The target was a YdaT family toxin protein from Chromobacterium.

Target sequence: MRVMNVDSHKSILRLLRDALEEWEHRDKATREVVADRIVSSYYASSATRQPRFEFKGYAGDETDMSRAMTTNAQRIWRWLDDQSKTANLLPSSFLPVILGALPMDLRLSCMTEWLRPLGLDVALVKTVDGDATHAALVAAAAKEAGEAVSAFSLLADGMSQPALMRAKVELEEGSAAFADAINHVSRLLERGK

Starting minibinder: MSKKEEIKRYIKIYLRKIREKAPEGQPPFTFNPEQGNLGADPSYVKEAIKAIAKEMGISVEEARKKLKELSKEERKELFREAIEEVEKE

Co-folded model of the target and the binder:
Amino acid sequence: MRVMNVDSHKSILRLLRDALEEWEHRDKATREVVADRIVSSYYASSATRQPRFEFKGYAGDETDMSRAMTTNAQRIWRWLDDQSKTANLLPSSFLPVILGALPMDLRLSCMTEWLRPLGLDVALVKTVDGDATHAALVAAAAKEAGEAVSAFSLLADGMSQPALMRAKVELEEGSAAFADAINHVSRLLERGK
Amino acid sequence: MSKKEEIKRYIKIYLRKIREKAPEGQPPFTFNPEQGNLGADPSYVKEAIKAIAKEMGISVEEARKKLKELSKEERKELFREAIEEVEKE
């Protein structure tokens, strides 16, 4: 059996650390501020439950805040350090917390880079505003499905890179149109109860 | 004026200053409603405490004491209320 090149596939922990450091860079924020955003998101997502993790609290002055934020940041960054220590790695239950705190583009980039070597891709979930009509969704699904089938069928005439790219794009658009229709039906099912 | 309303006035000065110091397009602070913690860049917080001192006519050390003396439950209530009121401005 040929072993996959695991040395070239970054761990999810390294990808998360890279994403957080890019967040620091683009916002010109310290790691302490970025960690505070993650901690705030954690408590917001667990507001109705007993938190499984307790982070340092702080009063309102700059000294106490700096100390607590430093401690919290050190905990989070240690969780993401899979290179130098074997203890205190990220609990799996905190993985969605960090991902959910990331700006969407960094979240998408992180997940795409992690999953692509595994043969998977990631797409954003599109939400339809509640104003789409049934007739408009039917028309969109019919149009995009027809274009997707047409582009895909044309590959029988030749699989040039432009033809493959067109087919990929049209198939993705068709998939999005059906996802919109599914979401609409799901809302109707909730409403009809 | 009640002590609660006086302390909320201090917190509003603090929040307005943090918002003023924070760059556009980024959250100026975070608020943890379960712990009553407000997180921000400590350099903005330092300026916010100076703003309390200036507006209330007290020393910087006295302004720090006012914020540090709040219990966890006082922080949860008063910061939440002050944030809501400042956001309406």

Nothing was tested at the bench, so all structures and effects on binding described here are a model's predictions.

The first variant carried Q26R in a binder loop, where the glutamine had rested against target D27 and hydrogen bonded to its backbone. Predicted affinity fell sharply, and the starting design remained the baseline. The model found no convincing way to dock the variant. One possible reason is that a longer, positively charged side chain was unwelcome so close to target R37.

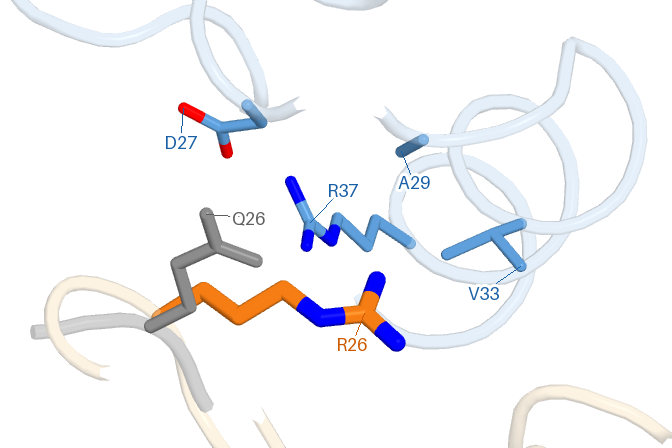
Q26R laid onto the earlier pose near target D27 and R37, with the old side chain gray, the new one orange and target residues blue. These views use one predicted model apiece and draw its polar contacts as dashes; the description keeps to bonds found in a majority of the models.

Next, D41L, K46Y and R64K went in together. Binder loop residue D41 had touched target V33, K46 in helix 2 had leaned on target E62, and R64 in helix 3 had contacted target D61 while forming a salt bridge with E62. The result was a steep fall in predicted affinity, with no reliable complex to inspect. Removing one positive charge and shortening another may have spoiled the match to this acidic patch, though the three effects could not be separated.

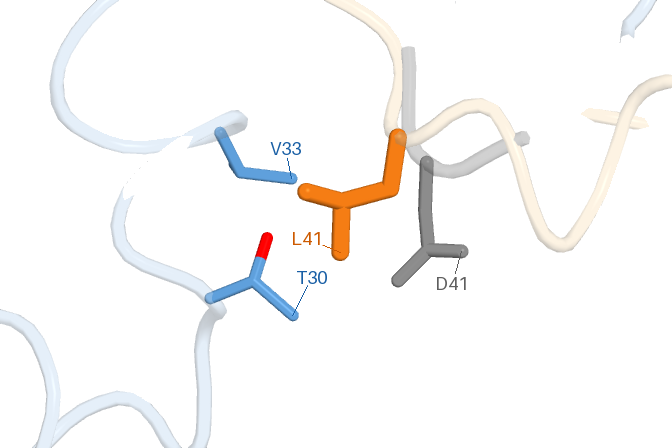
D41L overlaid on the earlier pose, beside target T30 and V33.

A40F enlarged a binder loop alanine that had only grazed target D36, M65 and M69. Predicted affinity dropped far below the baseline. Methionines often make good partners for an aromatic ring, but this variant could not be placed with confidence, suggesting too little room for one.

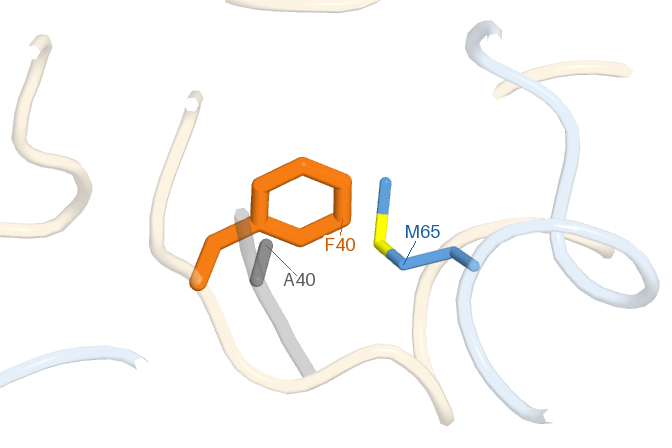
A40F superimposed on the earlier pose, with target M65.

R64L replaced only the helix 3 arginine that had lain against target D61 and paired with target E62. Predicted affinity fell heavily, and the binding mode became uncertain. Leucine has neither the reach nor the charge for that salt bridge, and it probably left a greasy group facing two carboxylates.

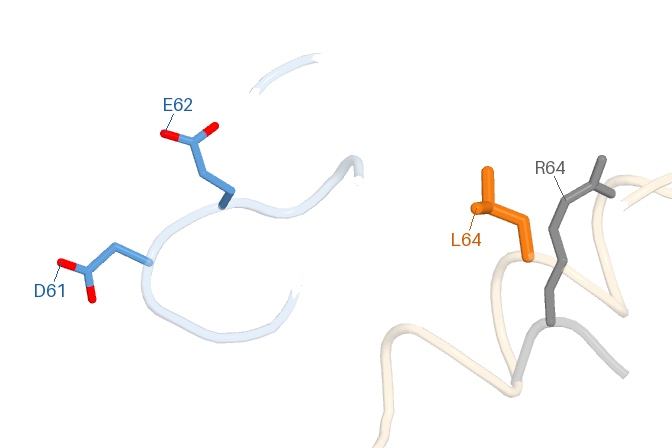
R64L with target D61 and E62.

In the binder's second strand, N37R changed an asparagine that had sat against G57 and Y58 in a target loop. A large loss of predicted affinity followed. No dependable structure emerged, but a compact amide may have fitted along the target backbone in a way that a long, charged arginine could not.

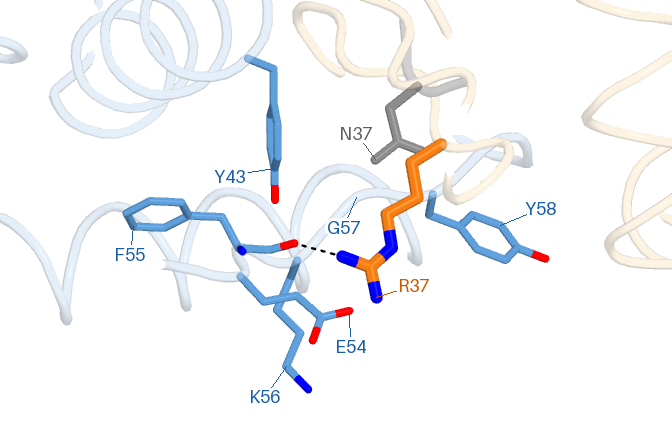
N37R beside target Y43 and the stretch from E54 to Y58.

K3R exchanged one basic residue for another in binder helix 1, at a position with no consistent target contact. Predicted affinity rose, and this variant became the baseline. The arginine made no lasting contact either, and elsewhere binder K68 lost its salt bridge to target D61. The contacts did not explain the gain.

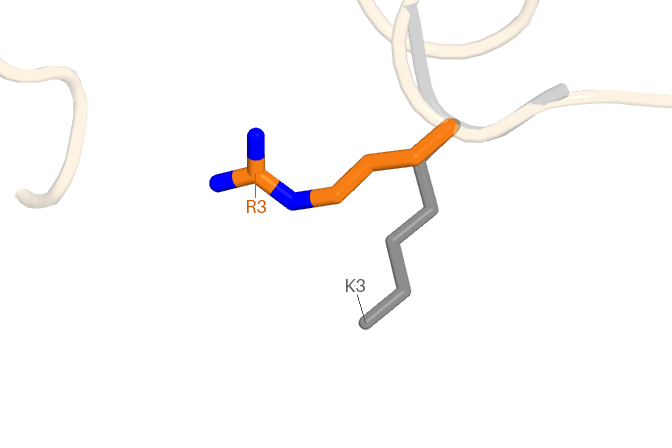
K3R, with no target residue near enough to be drawn.

On that background, E34W replaced a binder loop glutamate that had brushed target Y43, T48 and R49. Predicted affinity stayed about level, so the mutation was not kept. The tryptophan settled against target Y43 and P51. Binder T30 also gained a hydrogen bond to target S40, and binder Q35 gained bonds to target Y43 and the F55 backbone. These additions brought no clear benefit, perhaps because the side chain at position 34 contributed little to holding the complex together.

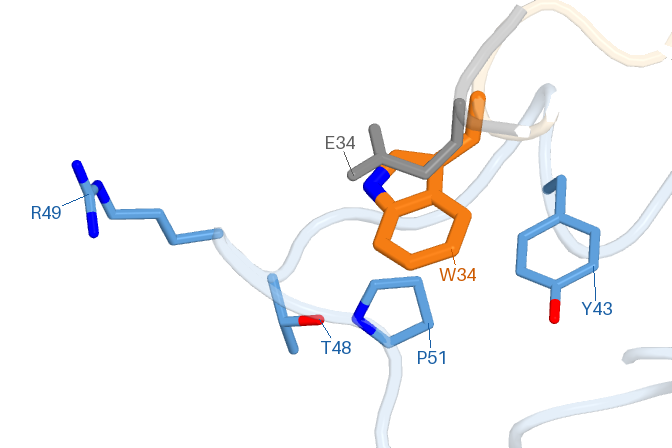
E34W among target Y43, T48, R49 and P51.

Another variant combined T30Y, D41N and I49Y. In binder strand 1, T30 had hydrogen bonded to target D36 and nestled against target R37 and S40. Binder D41 had only skimmed target V33, and I49 in helix 2 had met target D61. Predicted affinity plunged, leaving no trustworthy pose. A tyrosine could easily have overfilled the threonine's site on the target helix, although either of the other mutations might have contributed.

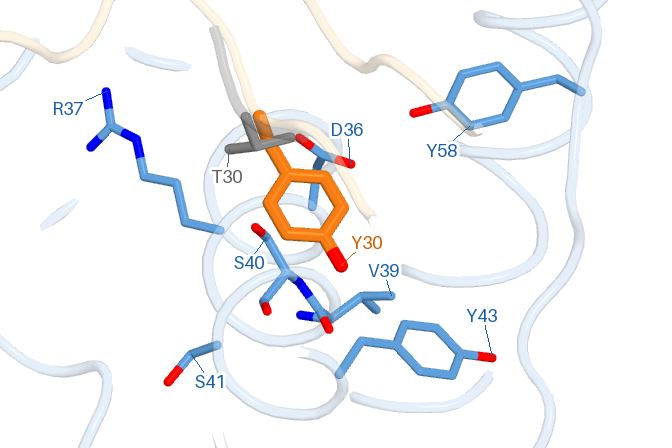
T30Y laid onto the earlier pose, with target residues including D36, R37 and S40.

T30N, D41Y and K46H altered the same binder threonine facing target D36, the aspartate near target V33 and the lysine against target E62. Here too predicted affinity fell a long way, and the model could not settle on a complex. Asparagine can hydrogen bond but suits a strand less well than threonine, tyrosine adds bulk, and histidine is mostly uncharged at neutral pH. Any of these could have mattered.

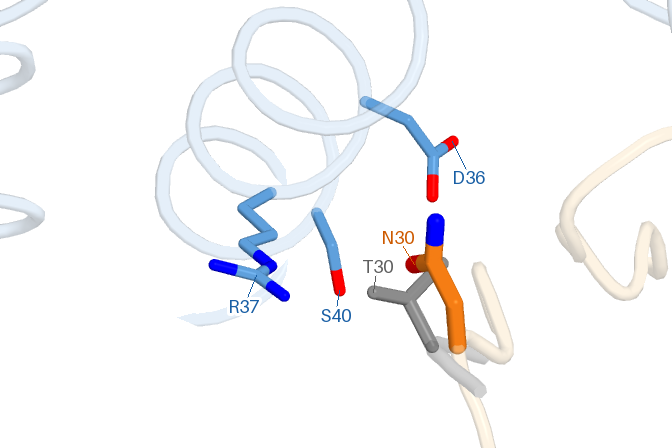
T30N overlaid on the earlier pose, facing target D36, R37 and S40.

E34D, L38F and I49A came as a set. Binder E34 had made glancing contact with target Y43, T48 and R49, L38 in strand 2 had formed a backbone hydrogen bond with target Y58, and I49 had rested on target D61. The set lowered predicted affinity greatly and gave no credible docking. Crowding at position 38 or lost packing at position 49 were plausible causes, but neither was isolated.

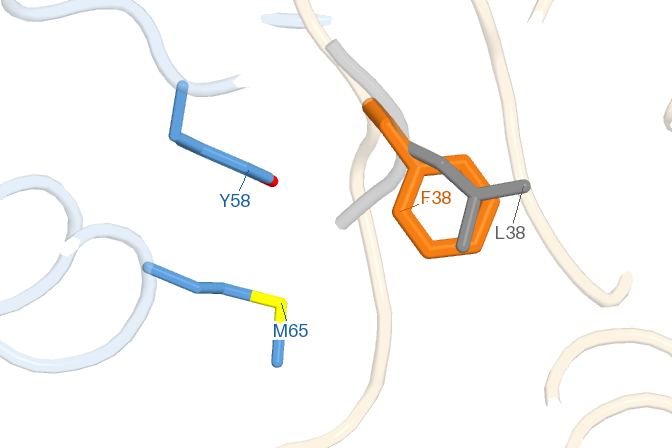
L38F near target Y58 and M65.

K46N was a single mutation of the helix 2 lysine that had lain against target E62. Predicted affinity fell steeply, and the variant's placement was unreliable. Although the lysine had not been modelled in a salt bridge, its length and positive charge probably suited that glutamate, and a short, neutral asparagine offered neither. The same loss could have hurt the combinations containing K46Y and K46H.

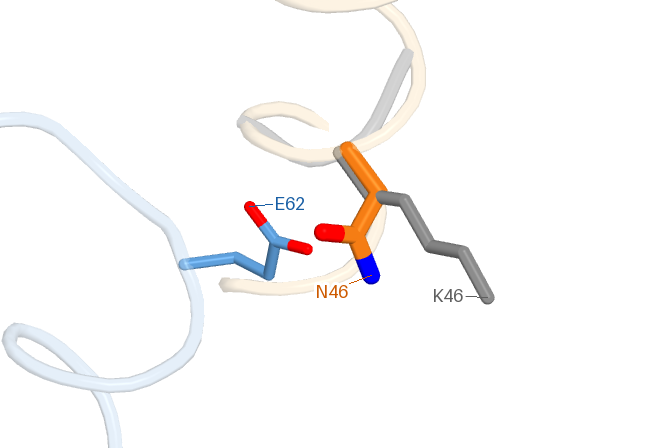
K46N superimposed on the earlier pose, next to target E62.

With A40L, an aliphatic side chain replaced the binder alanine that had lightly touched target D36, M65 and M69. Predicted affinity ended up far lower, without a well-defined complex. Since leucine and phenylalanine had fared alike, the likely trouble was size. A residue that makes little contact does not necessarily have space to grow.

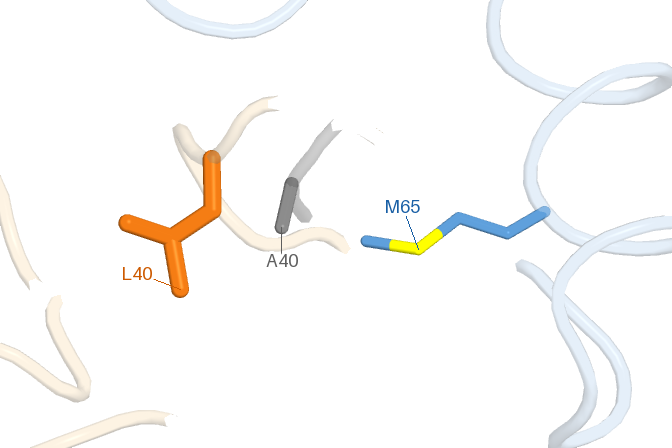
A40L beside target M65.

Y14A, P27Q and A40Y were then applied together. Y14 in binder helix 1 had touched target G60 and hydrogen bonded to its backbone, loop residue P27 had pressed against target R37, and A40 had sat near target M65. There was a large drop in predicted affinity, and no pose could be trusted. Bulk at position 40 might have been enough, given the single mutations there, so the cost of losing the tyrosine's hydrogen bond or the proline's rigidity remained unknown.

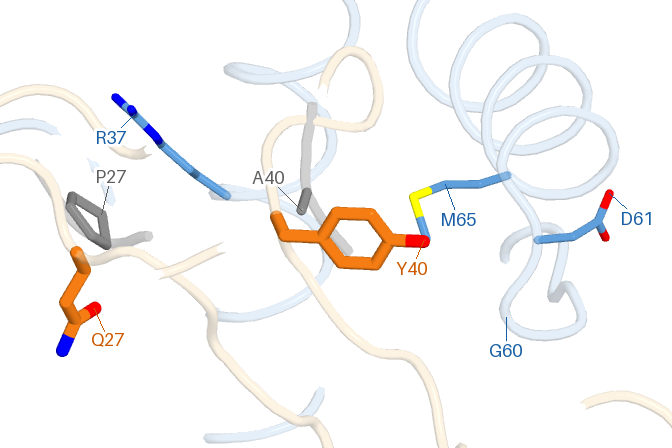
A40Y and P27Q laid onto the earlier pose, with target R37, G60, D61 and M65.

L38V shortened the strand 2 residue that had made a backbone hydrogen bond with target Y58. Predicted affinity rose, and the mutation joined K3R in the baseline. The valine itself only grazed target Y58 and M65, but binder T30 gained a hydrogen bond to target S40, and binder Q35 gained one to the backbone of target F55. Beta-branched valine favors strand geometry and may have seated this segment better. Those bonds had also appeared with E34W, however, so they were probably not the whole explanation.

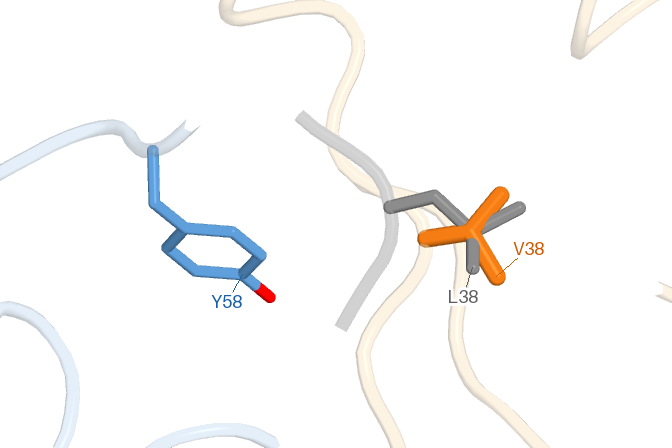
L38V next to target Y58.

E34A trimmed the binder loop glutamate, which in the new baseline lay against target Y43. Predicted affinity was essentially unchanged, and the baseline kept its glutamate. Alanine still reached target Y43, suggesting that this contact needed neither a charge nor a long side chain.

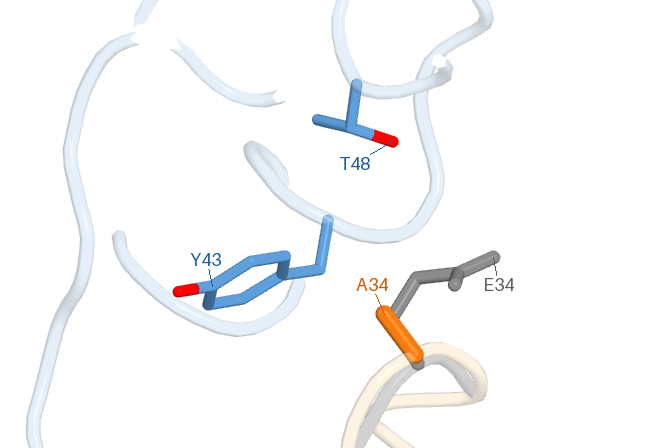
E34A with target Y43 and T48.

Q26Y, T30E and N37W changed three hydrogen-bonding residues of the binder. Q26 had bonded to target R37 and the D27 backbone, T30 to target D36 and S40, and N37 to the backbone of target Y58. Predicted affinity sank far below the baseline, and the model offered no convincing arrangement. The glutamate may have been repelled by target D36, while the aromatic rings may have crowded sites that suited smaller residues. The blame could not be assigned to any one of them.

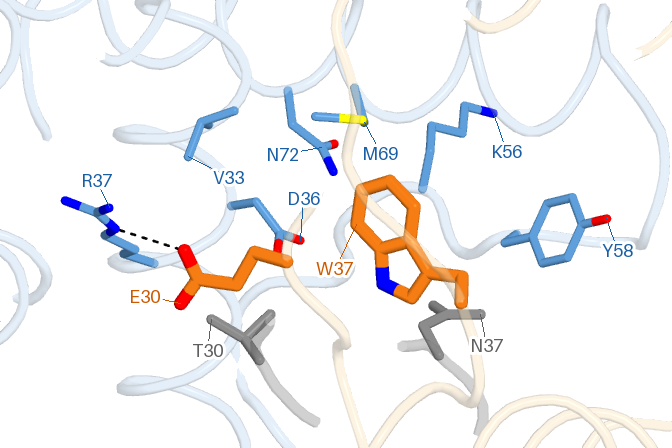
N37W and T30E with target residues including D36, R37, K56 and Y58.

Q26A, E34A and F79Y were combined next. Binder Q26 had hydrogen bonded to target D27 and R37, E34 had touched target Y43, and F79 in helix 4 had made no persistent target contact. Predicted affinity rose, and all three were carried forward. A26 kept contact with target D27 without the hydrogen bonds, A34 stayed against target Y43, and Y79 just reached target G60. Binder P27 also regained its contact with target R37. A smaller residue at 26 may have let the loop settle closer, or the new hydroxyl at 79 may have helped. E34A alone had been neutral, but the other two were never tested separately.

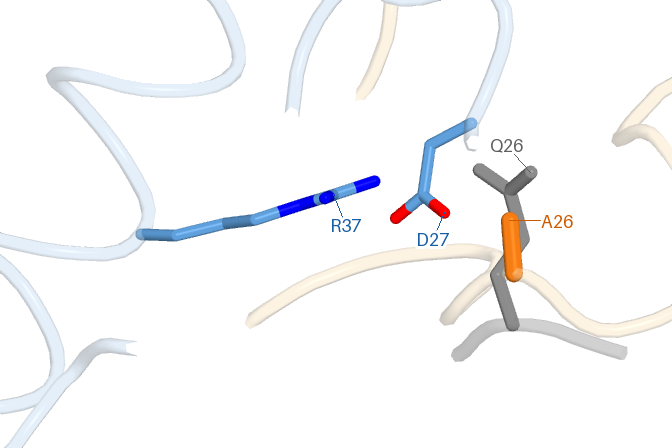
Q26A near target D27 and R37.

That variant was the best overall. It carried K3R, Q26A, E34A, L38V and F79Y, with a confidently modelled interface and a predicted affinity far above that of the starting design.

Final sequence: MSRKEEIKRYIKIYLRKIREKAPEGAPPFTFNPAQGNVGADPSYVKEAIKAIAKEMGISVEEARKKLKELSKEERKELYREAIEEVEKE

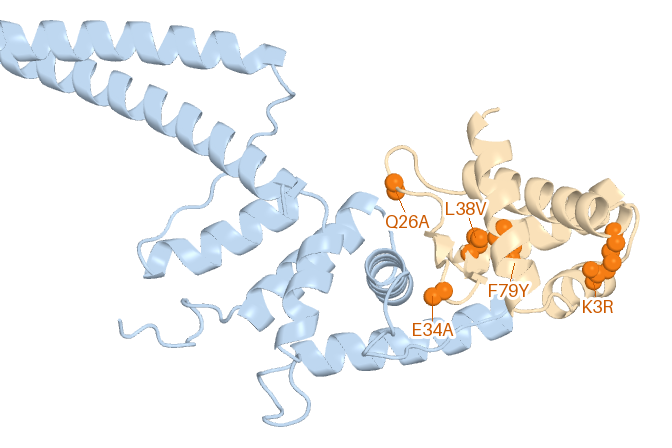
The whole final complex, with the target pale blue, the binder pale orange and side chains that differ from the start as orange spheres.

For this target, the predictions favored long, positively charged side chains at binder positions 46 and 64, facing the acidic patch of target D61 and E62. A neutral replacement at either was enough to lower predicted affinity sharply. Binder P42, V45, I49 and K68 packed around the same patch. Compact polar residues carried the strand contacts, with T30 bonding to target D36 and S40, and N37 to the backbone of target Y58. Binder Y14 and Q35 bonded to the target backbone at G60 and F55, P27 met target R37, and binder residues 32 to 35 covered target Y43 and A44. The case for keeping Y14, P27, T30 and I49 was less direct, since they were only mutated in combinations.

Elsewhere the predictions favored modest size, with alanine at binder position 40, valine at 38 and, as part of a combination, alanine at 26. Position 34 tolerated both small and large residues. The changes to avoid were bulk at 40, arginine at 26 or 37, and loss of the basic side chains facing target E62.